A tyrosine on one helix of mycothiol acetyltransferase, from an uncultured archaeon, lay in the middle of the site addressed by a 73-residue minibinder. All structures and binding outcomes described here were computed, and none was measured.

Target sequence: MNIRPAKIGDWEVLTDLFTGLIKHAKIISPALKTLDKKNISGIKKYAKKCINTKQNHFLLLAEIDGEVAGFINFQIRDRPKIYTVKKIGYVNDLFVAQKYRKKSVGKSLMNEATKLFKSKGIKHICLNVLSGNKSASGFYEKHGFTEFKRELIKTL

Starting binder: SDDDDDDDDFMSLAEFKELAQIIVEARPEAKGEAEEFVKKAEKTSSSKERFELFMVFLMKAGIGLTEFLSFLQ

Folding the sequences together gives this model.
């Protein structure tokens, strides 16, 4: 397994992976069913912008046998001046193609992102997990994440 | 039946503004980008181009797709 920064030639495979992420999110959260998969051109533009990120934004790919198996999209955020911790790490997206699941791809991507955050003096990493995504929650708990904030909904 | 038939109402201006407001409520730091992109969306007549512009807004504001989707729940 090789982990590397994304390059402009990766835009097509990244578009496919982002599309897969949205499809998965719609399965686990019915409230998101209004997002249409026909919007590939918007996802393509998003993917190309993520590759051309600047300072404090990062996009790493995992490769297995020359194929892209997954990605992690993450950044360093400045916090408002009222906080004593001025900078925080944020994992925007972590996605593994179904074909490559259960091969430690997610673990390897998270470890590389954590290594980069540590090298930049980051003390805390935050992320959002979609409600109903039990496997992602279990994965993050295993990697040392604990709940920081929770939003609750009641259906009448 | 015709493949061009549609759902070519990708994102109305009203939807763009509502989603931008949801994002700013969740991430106040995105307010400046949201205001700039709402102005761009107001000048865009194509709902497809408006959706593309929204996806660019997400990236420029540093908002991941999972994070954005979490704001819609």
């Amino acid at each position: 397994m090789n982990i590397r920064p994304a390059k402009i030639g990766d835009w097509e495979v990244l578009t496919d992976l982002f599309t897969g992420l949205i499809k998965h999110a719609k399965i686990i959260s019915p409230a998101l069913k209004t997002l249409d998969k026909k919007n590939i051109s918007g996802i393509k533009k998003y993917a190309k912008k993520c590759i051309n990120t600047k300072q404090n934004h990062f996009l790493l790919l995992a490769e297995i046998d020359g194929e892209v198996a997954g990605f992690i999209n993450f950044q360093i955020r400045d916090r408002p001046k009222i906080y004593t911790v001025k900078k925080i790490g944020y994992v925007n997206d972590l996605f593994v193609a179904q074909k490559y699941r259960k091969k430690s791809v997610g673990k390897s991507l998270m470890n590389e992102a954590t290594k980069l955050f540590k090298s930049k003096g980051i003390k805390h990493i935050c992320l959002n997990v979609l409600s109903g995504n039990k496997s992602a929650s279990g994965f993050y708990e295993k990697h040392g994440f604990t709940e920081f904030k929770r939003e609750l909904i009641k259906t009448l | 039946s015709d493949d061009d038939d549609d759902d070519d109402d990708f994102m109305s201006l009203a939807e763009f503004k509502e989603l931008a407001q949801i994002i700013v409520e969740a991430r106040p730091e995105a307010k400046g980008e949201a205001e700039e992109f709402v102005k761009k969306a107001e000048k865009t007549s194509s709902s497809k181009e408006r959706f593309e512009l929204f996806m660019v807004f997400l990236m420029k504001a540093g908002i991941g797709l999972t994070e954005f989707l979490s704001f819609l729940q």

This tyrosine, target Y46, met the binder's fourth helix, the following loop and the start of the fifth helix. Nearby, the binder formed hydrogen bonds with the target's strand residues Q75, R77, N92 and D93. Each round was compared with the parent sequence, the best design up to that point.

## Round 1: M59→A

Binder M59, in helix 4, lay against target Y46, K49, C50 and T53. In the M59→A variant, predicted recognition of the target was far better, and it became the parent sequence. Alanine kept only the Y46 and K49 contacts. Binder K60 now reached target K49, while a few contacts elsewhere disappeared, including the salt bridge from binder E52 to target K45. The smaller side chain may have let the helix seat more comfortably.

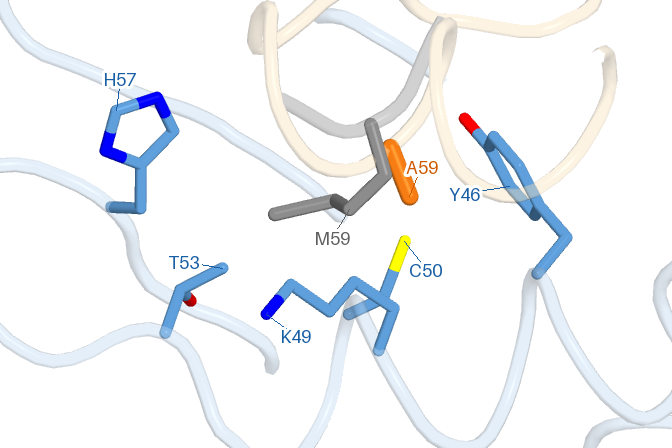
M59→A beside target Y46, K49, C50 and T53, with the old side chain gray, the new one orange and target residues blue. Throughout, dashed lines are the polar contacts of just the one model drawn; the discussion ignores those that don't recur across predictions.

## Round 2: L65→H

Binder L65, in helix 5, nestled against target F18, I22 and Y46, and its backbone hydrogen-bonded to Y46 and D93. Modelling L65→H suggested far poorer binding, and the mutation was dropped. The variant could not be placed reliably on the target. A polar imidazole was probably ill suited to this hydrophobic pocket.

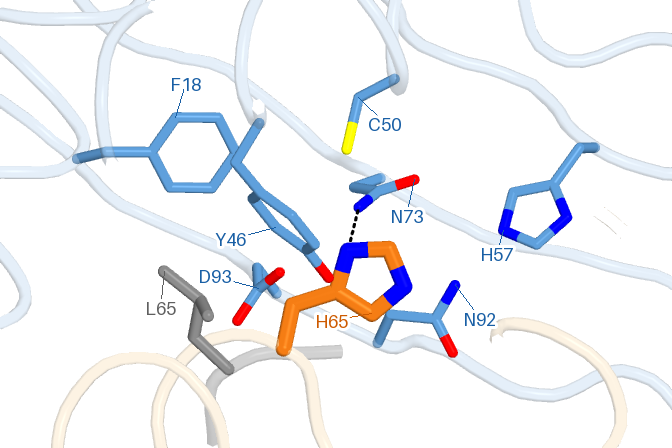
L65→H with target F18, Y46, N92 and D93.

## Round 3: E52→N and T66→Q

Binder E52, in helix 4, hydrogen-bonded to target S41 and touched K45, while T66, in helix 5, bonded to target D93 through both backbone and side chain. The binder bearing E52→N and T66→Q was predicted to underperform the parent sequence, which was retained. N52 kept those contacts and added a hydrogen bond to the target's G42 backbone, but Q66 kept only its backbone bond. Losing the threonine hydroxyl was a plausible cause, although the mutations were not tested separately.

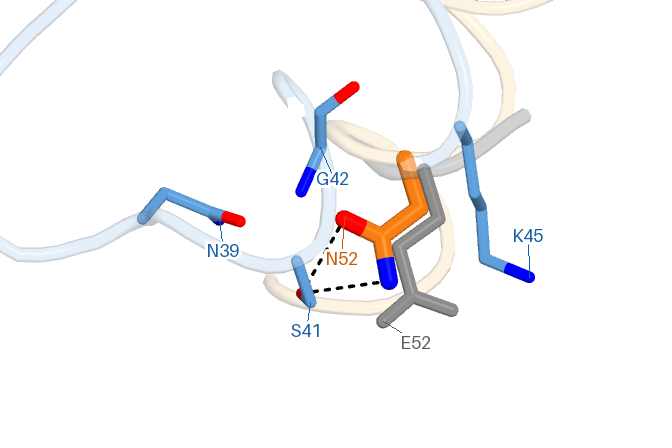
E52→N with target N39, S41, G42 and K45.

## Round 4: K48→R and E67→Q

Binder K48, in helix 4, grazed target N39 and S41, and E67, in helix 5, formed a salt bridge with target R77 and rested on Y90. With K48→R and E67→Q, predicted recognition was poorer, and neither was kept. R48 remained peripheral, while Q67 hydrogen-bonded to Y90 and lost the salt bridge. The missing charge may have mattered, particularly as binder R27 placed another positive charge near R77, but its effect was not isolated.

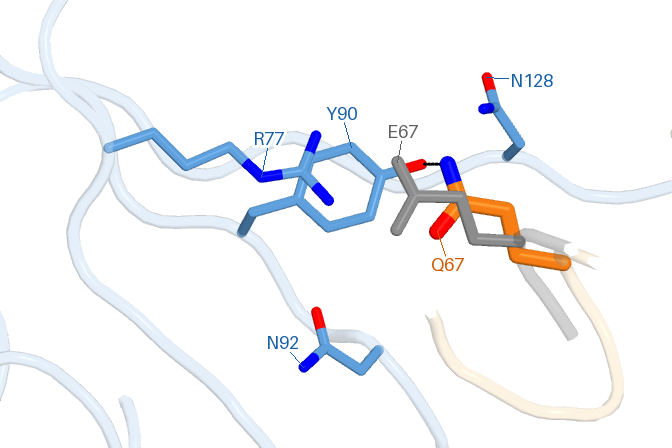
E67→Q with target R77, Y90, N92 and N128.

## Round 5: A59→K and Q73→T

Binder A59 sat against target Y46 and K49, and the terminal Q73 brushed target S29 and L130. Modelling A59→K with Q73→T suggested far poorer binding, so the parent sequence stood. No dependable bound arrangement emerged. A long, positive side chain beside target K49 could both crowd and repel, consistent with the earlier preference for alanine over methionine, though a contribution from Q73→T could not be excluded.

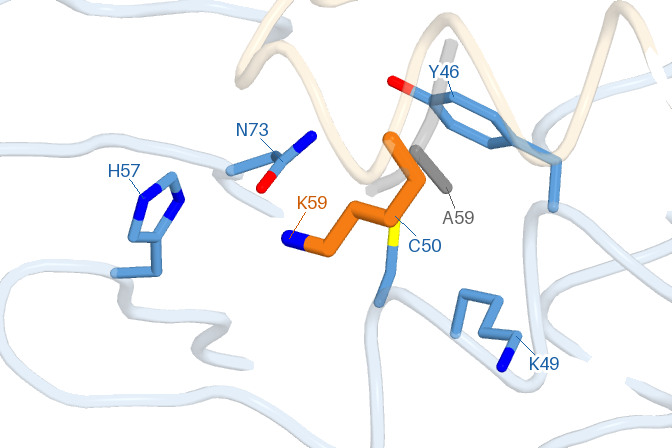
A59→K with target Y46, K49, C50 and H57.

## Round 6: F51→V

Binder F51, in helix 4, covered target L35, N39 and G42. The binder bearing F51→V was predicted to perform like the parent sequence and was not adopted. Valine touched only L35, and binder F10 lost contact with target N39. The ring's wider reach therefore appeared dispensable.

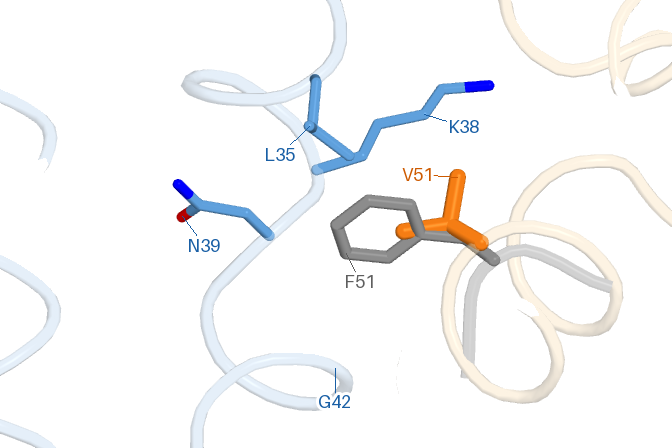
F51→V with target L35, K38, N39 and G42.

## Round 7: M55→L

Binder M55, in helix 4, lay across target G42, I43 and Y46. In the M55→L variant, predicted recognition was far poorer, and methionine was retained. Leucine still met G42 and I43 but no longer reached Y46. New polar contacts elsewhere, including the restored salt bridge from binder E52 to target K45, did not compensate. Methionine's flexible, unbranched chain probably fitted over the glycine and onto the tyrosine in a way that leucine could not.

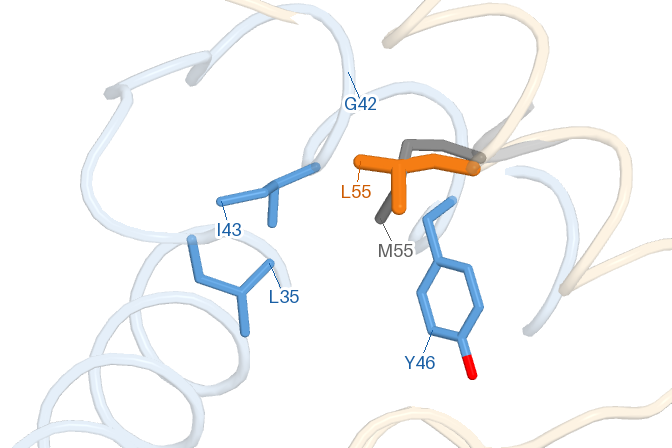
M55→L with target L35, G42, I43 and Y46.

## Round 8: S70→N

Binder S70, in helix 5, touched target N128. Modelling S70→N suggested essentially unchanged binding, and the parent sequence was kept. Asparagine contacted target L130 instead, so this position seemed to accept either small polar residue.

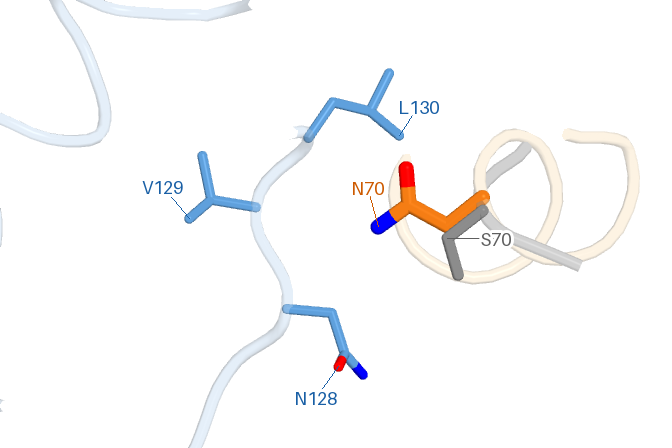
S70→N with target N128, V129 and L130.

## Round 9: L69→P

Binder L69, in helix 5, rested on target L32 and L35. The binder bearing L69→P was predicted to underperform the parent sequence and was set aside. Proline touched L32 and L130 but not L35. Hydrogen bonds from the binder's T66 side chain to target D93 and from its L65 backbone to target Y46 were also lost. Lacking an amide hydrogen, proline probably distorted the helix that positioned these residues.

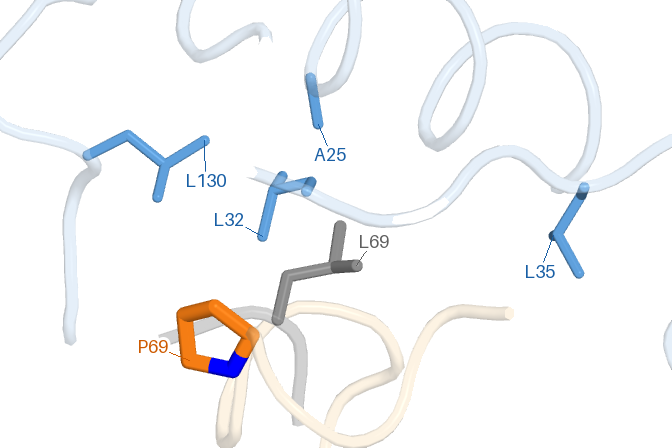
L69→P with target A25, L32, L35 and L130.

## Round 10: F10→L

Binder F10, in the loop after helix 1, leaned on target N39. In the F10→L variant, predicted recognition was intact but no better, and the mutation was not carried forward. Leucine made the same contact, which apparently did not require an aromatic ring.

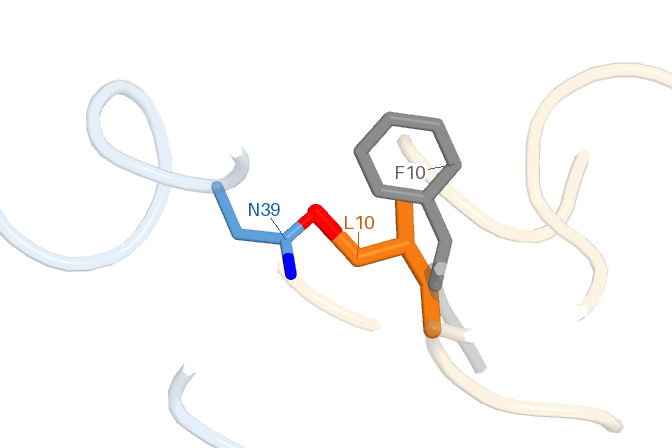
F10→L with target N39.

## Round 11: L19→Q

Binder L19, in helix 2, had no consistent contact with the target. Modelling L19→Q suggested better binding, and this variant became the parent sequence. Glutamine made no lasting contact either, so the interface did not explain the gain. An indirect effect on the binder's fold or surface was possible.

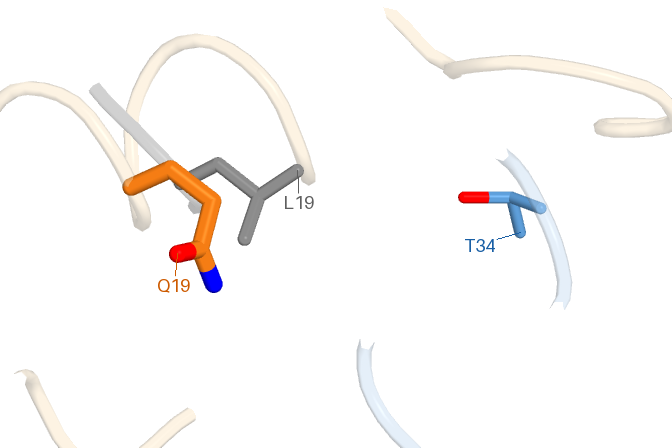
L19→Q with target T34.

## Round 12: F16→L and E49→V

Binder F16, in helix 2, and binder E49, in helix 4, both lacked persistent target contacts. The binder bearing F16→L and E49→V was predicted to outperform the parent sequence, and both mutations were carried forward. Neither new residue engaged the target. The contacts offered no explanation, and neither mutation could be credited alone.

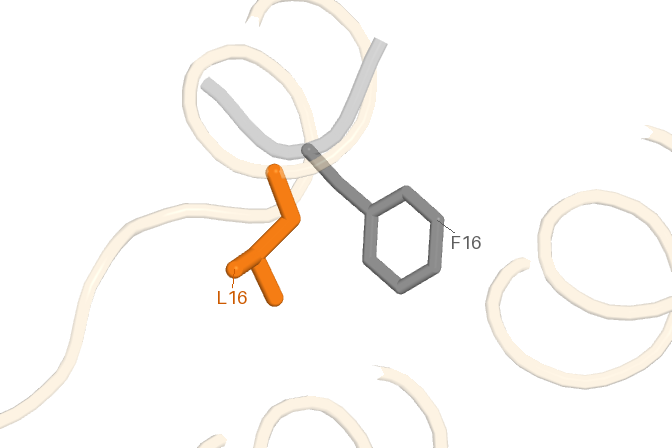
F16→L, with no target residue near enough to be drawn.

## Round 13: D7→P and D9→N

Binder D7, in helix 1, made no regular target contact, whereas D9, in the following loop, touched target K38 and formed a salt bridge with it. With D7→P and D9→N, predicted recognition was about the same, and the parent sequence remained. Neither P7 nor N9 held a contact, suggesting that this salt bridge contributed little.

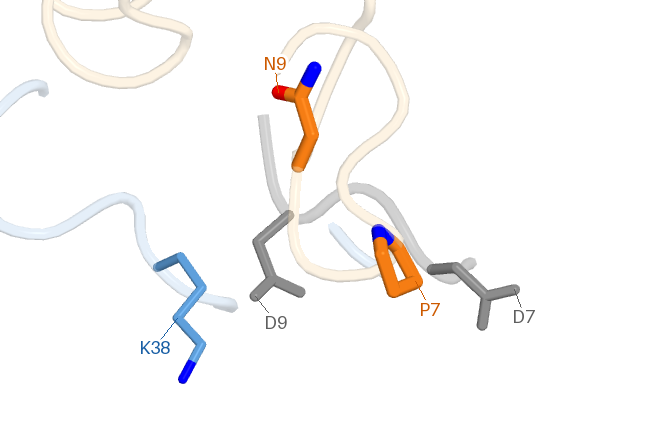
D7→P and D9→N with target K38.

## Round 14: D9→N

Binder D9, the salt-bridge partner of target K38, was next mutated alone. Modelling D9→N suggested unchanged binding, and it was not adopted. Asparagine lost the charge pairing but still touched K38, and its backbone hydrogen-bonded to target N39. As in the preceding round, the negative charge appeared unnecessary, perhaps because exposed ion pairs compete with water.

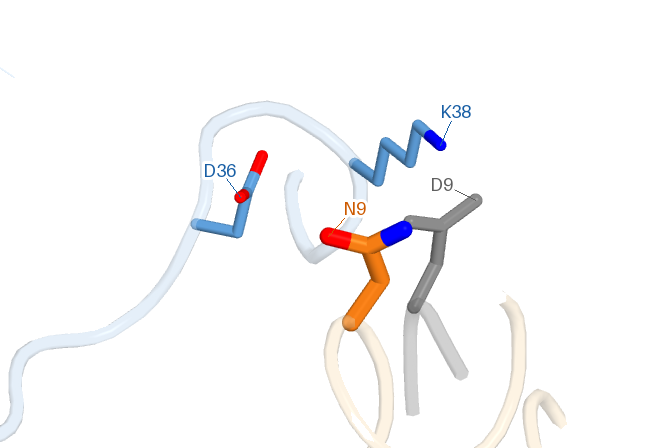
D9→N with target D36 and K38.

## Round 15: F10→Y

In the current parent sequence, the loop residue F10 only skimmed target K38 and N39. The binder bearing F10→Y was predicted to perform comparably, and phenylalanine stayed. Tyrosine lay against K38 and hydrogen-bonded to its backbone. Together with the leucine result, this pointed to a tolerant edge position where an extra bond added little.

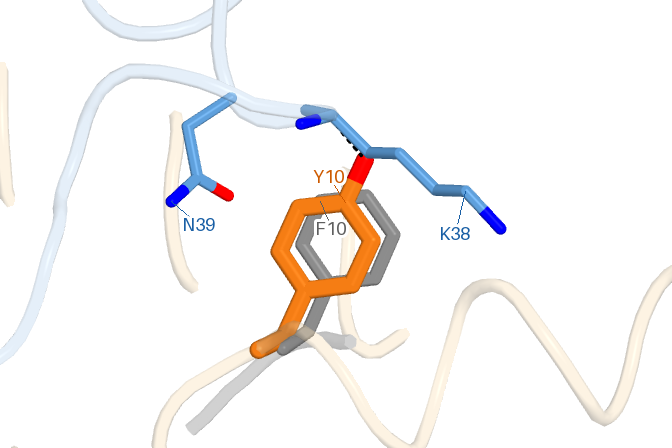
F10→Y with target K38 and N39.

## Round 16: L65→F and E67→D

In helix 5, binder L65 occupied the pocket formed by target F18, I22 and Y46, and E67 paired with target R77. With L65→F and E67→D, predicted recognition was poorer, and both were discarded. F65 kept the pocket contacts and also reached target L35. D67 hydrogen-bonded to target Y90 and N128 but lost the salt bridge, and the binder's G62 backbone also lost its bond to R77. Aspartate may have been too short, or phenylalanine too bulky; the paired test could not distinguish these causes.

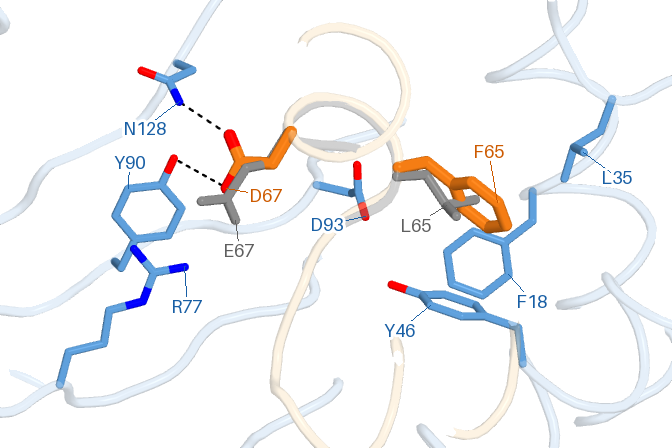
L65→F and E67→D with target F18, L35, Y46, R77, Y90 and N128.

## Round 17: V56→I

Binder V56, in helix 4, touched target K45 and K49. Modelling V56→I suggested unchanged binding, so valine was kept. Isoleucine contacted only K45. These flexible lysines could presumably accommodate either branched side chain.

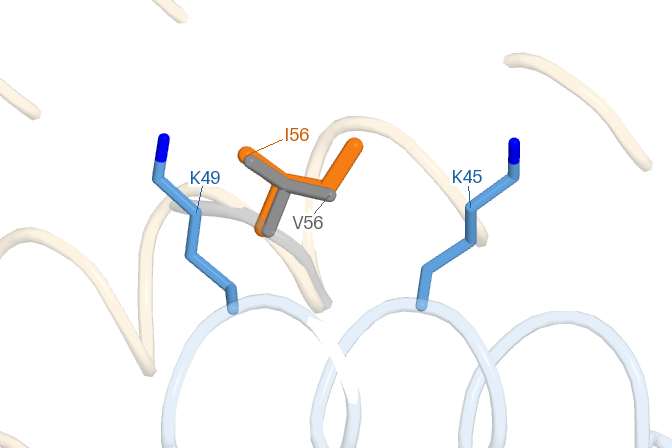
V56→I with target K45 and K49.

## Round 18: L58→W and T66→L

Binder L58, in helix 4, pressed against target Y46, and T66, in helix 5, held target D93 through backbone and side chain. The binder bearing L58→W and T66→L was predicted to fall far below the parent sequence and was not kept. Tryptophan made only glancing contact with Y46, while L66 touched target L21 and A25 and lost both bonds to D93. Either bulk beside the tyrosine or a nonpolar group beside the aspartate could have been responsible.

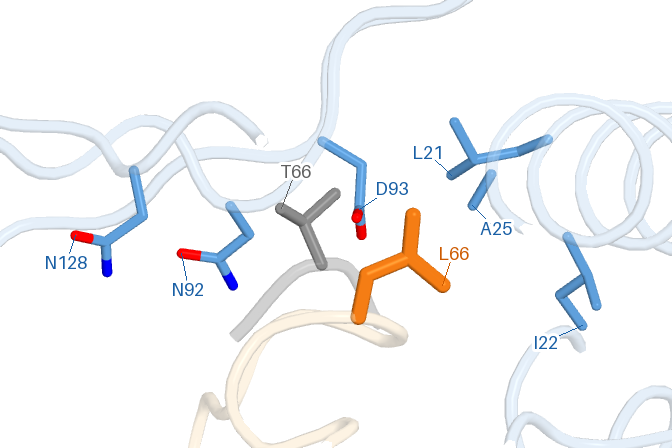
T66→L with target L21, I22, A25, N92 and D93.

## Final design and site preferences

The best design was the round 12 variant, which carried F16→L, L19→Q, E49→V and M59→A. Its predicted binding was far better than that of the starting binder, and its interface was modelled with confidence.

Final binder: SDDDDDDDDFMSLAELKEQAQIIVEARPEAKGEAEEFVKKAEKTSSSKVRFELFMVFLAKAGIGLTEFLSFLQ

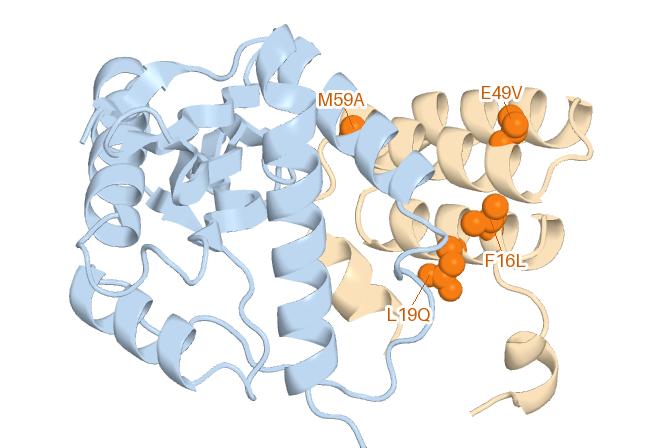
The final complex, with the target pale blue, the binder pale orange and side chains that differ from the start as orange spheres.

The predictions favored a close hydrophobic fit around target Y46. Single mutations supported a small alanine at binder position 59, methionine rather than leucine at 55, and leucine rather than histidine at 65, in the pocket shared with target F18 and I22. They also favored leucine over proline at binder position 69, against target L32. Evidence for binder L58 over tryptophan came only from a paired test.

On the polar side, the favored design bonded its G62 backbone to target Q75, R77 and N92, its T66 hydroxyl to target D93, and its E67 carboxylate to target R77. Every variant altering T66 or E67 was predicted to bind worse, although each carried a second mutation. Binder positions 9, 10, 51, 56 and 70 tolerated the substitutions tried, and the gains from mutations without target contacts remained unexplained. Overall, the predictions argued against long side chains at binder position 59, polar residues in the hydrophobic pocket, proline within helix 5, and loss of the partners for target D93 and R77.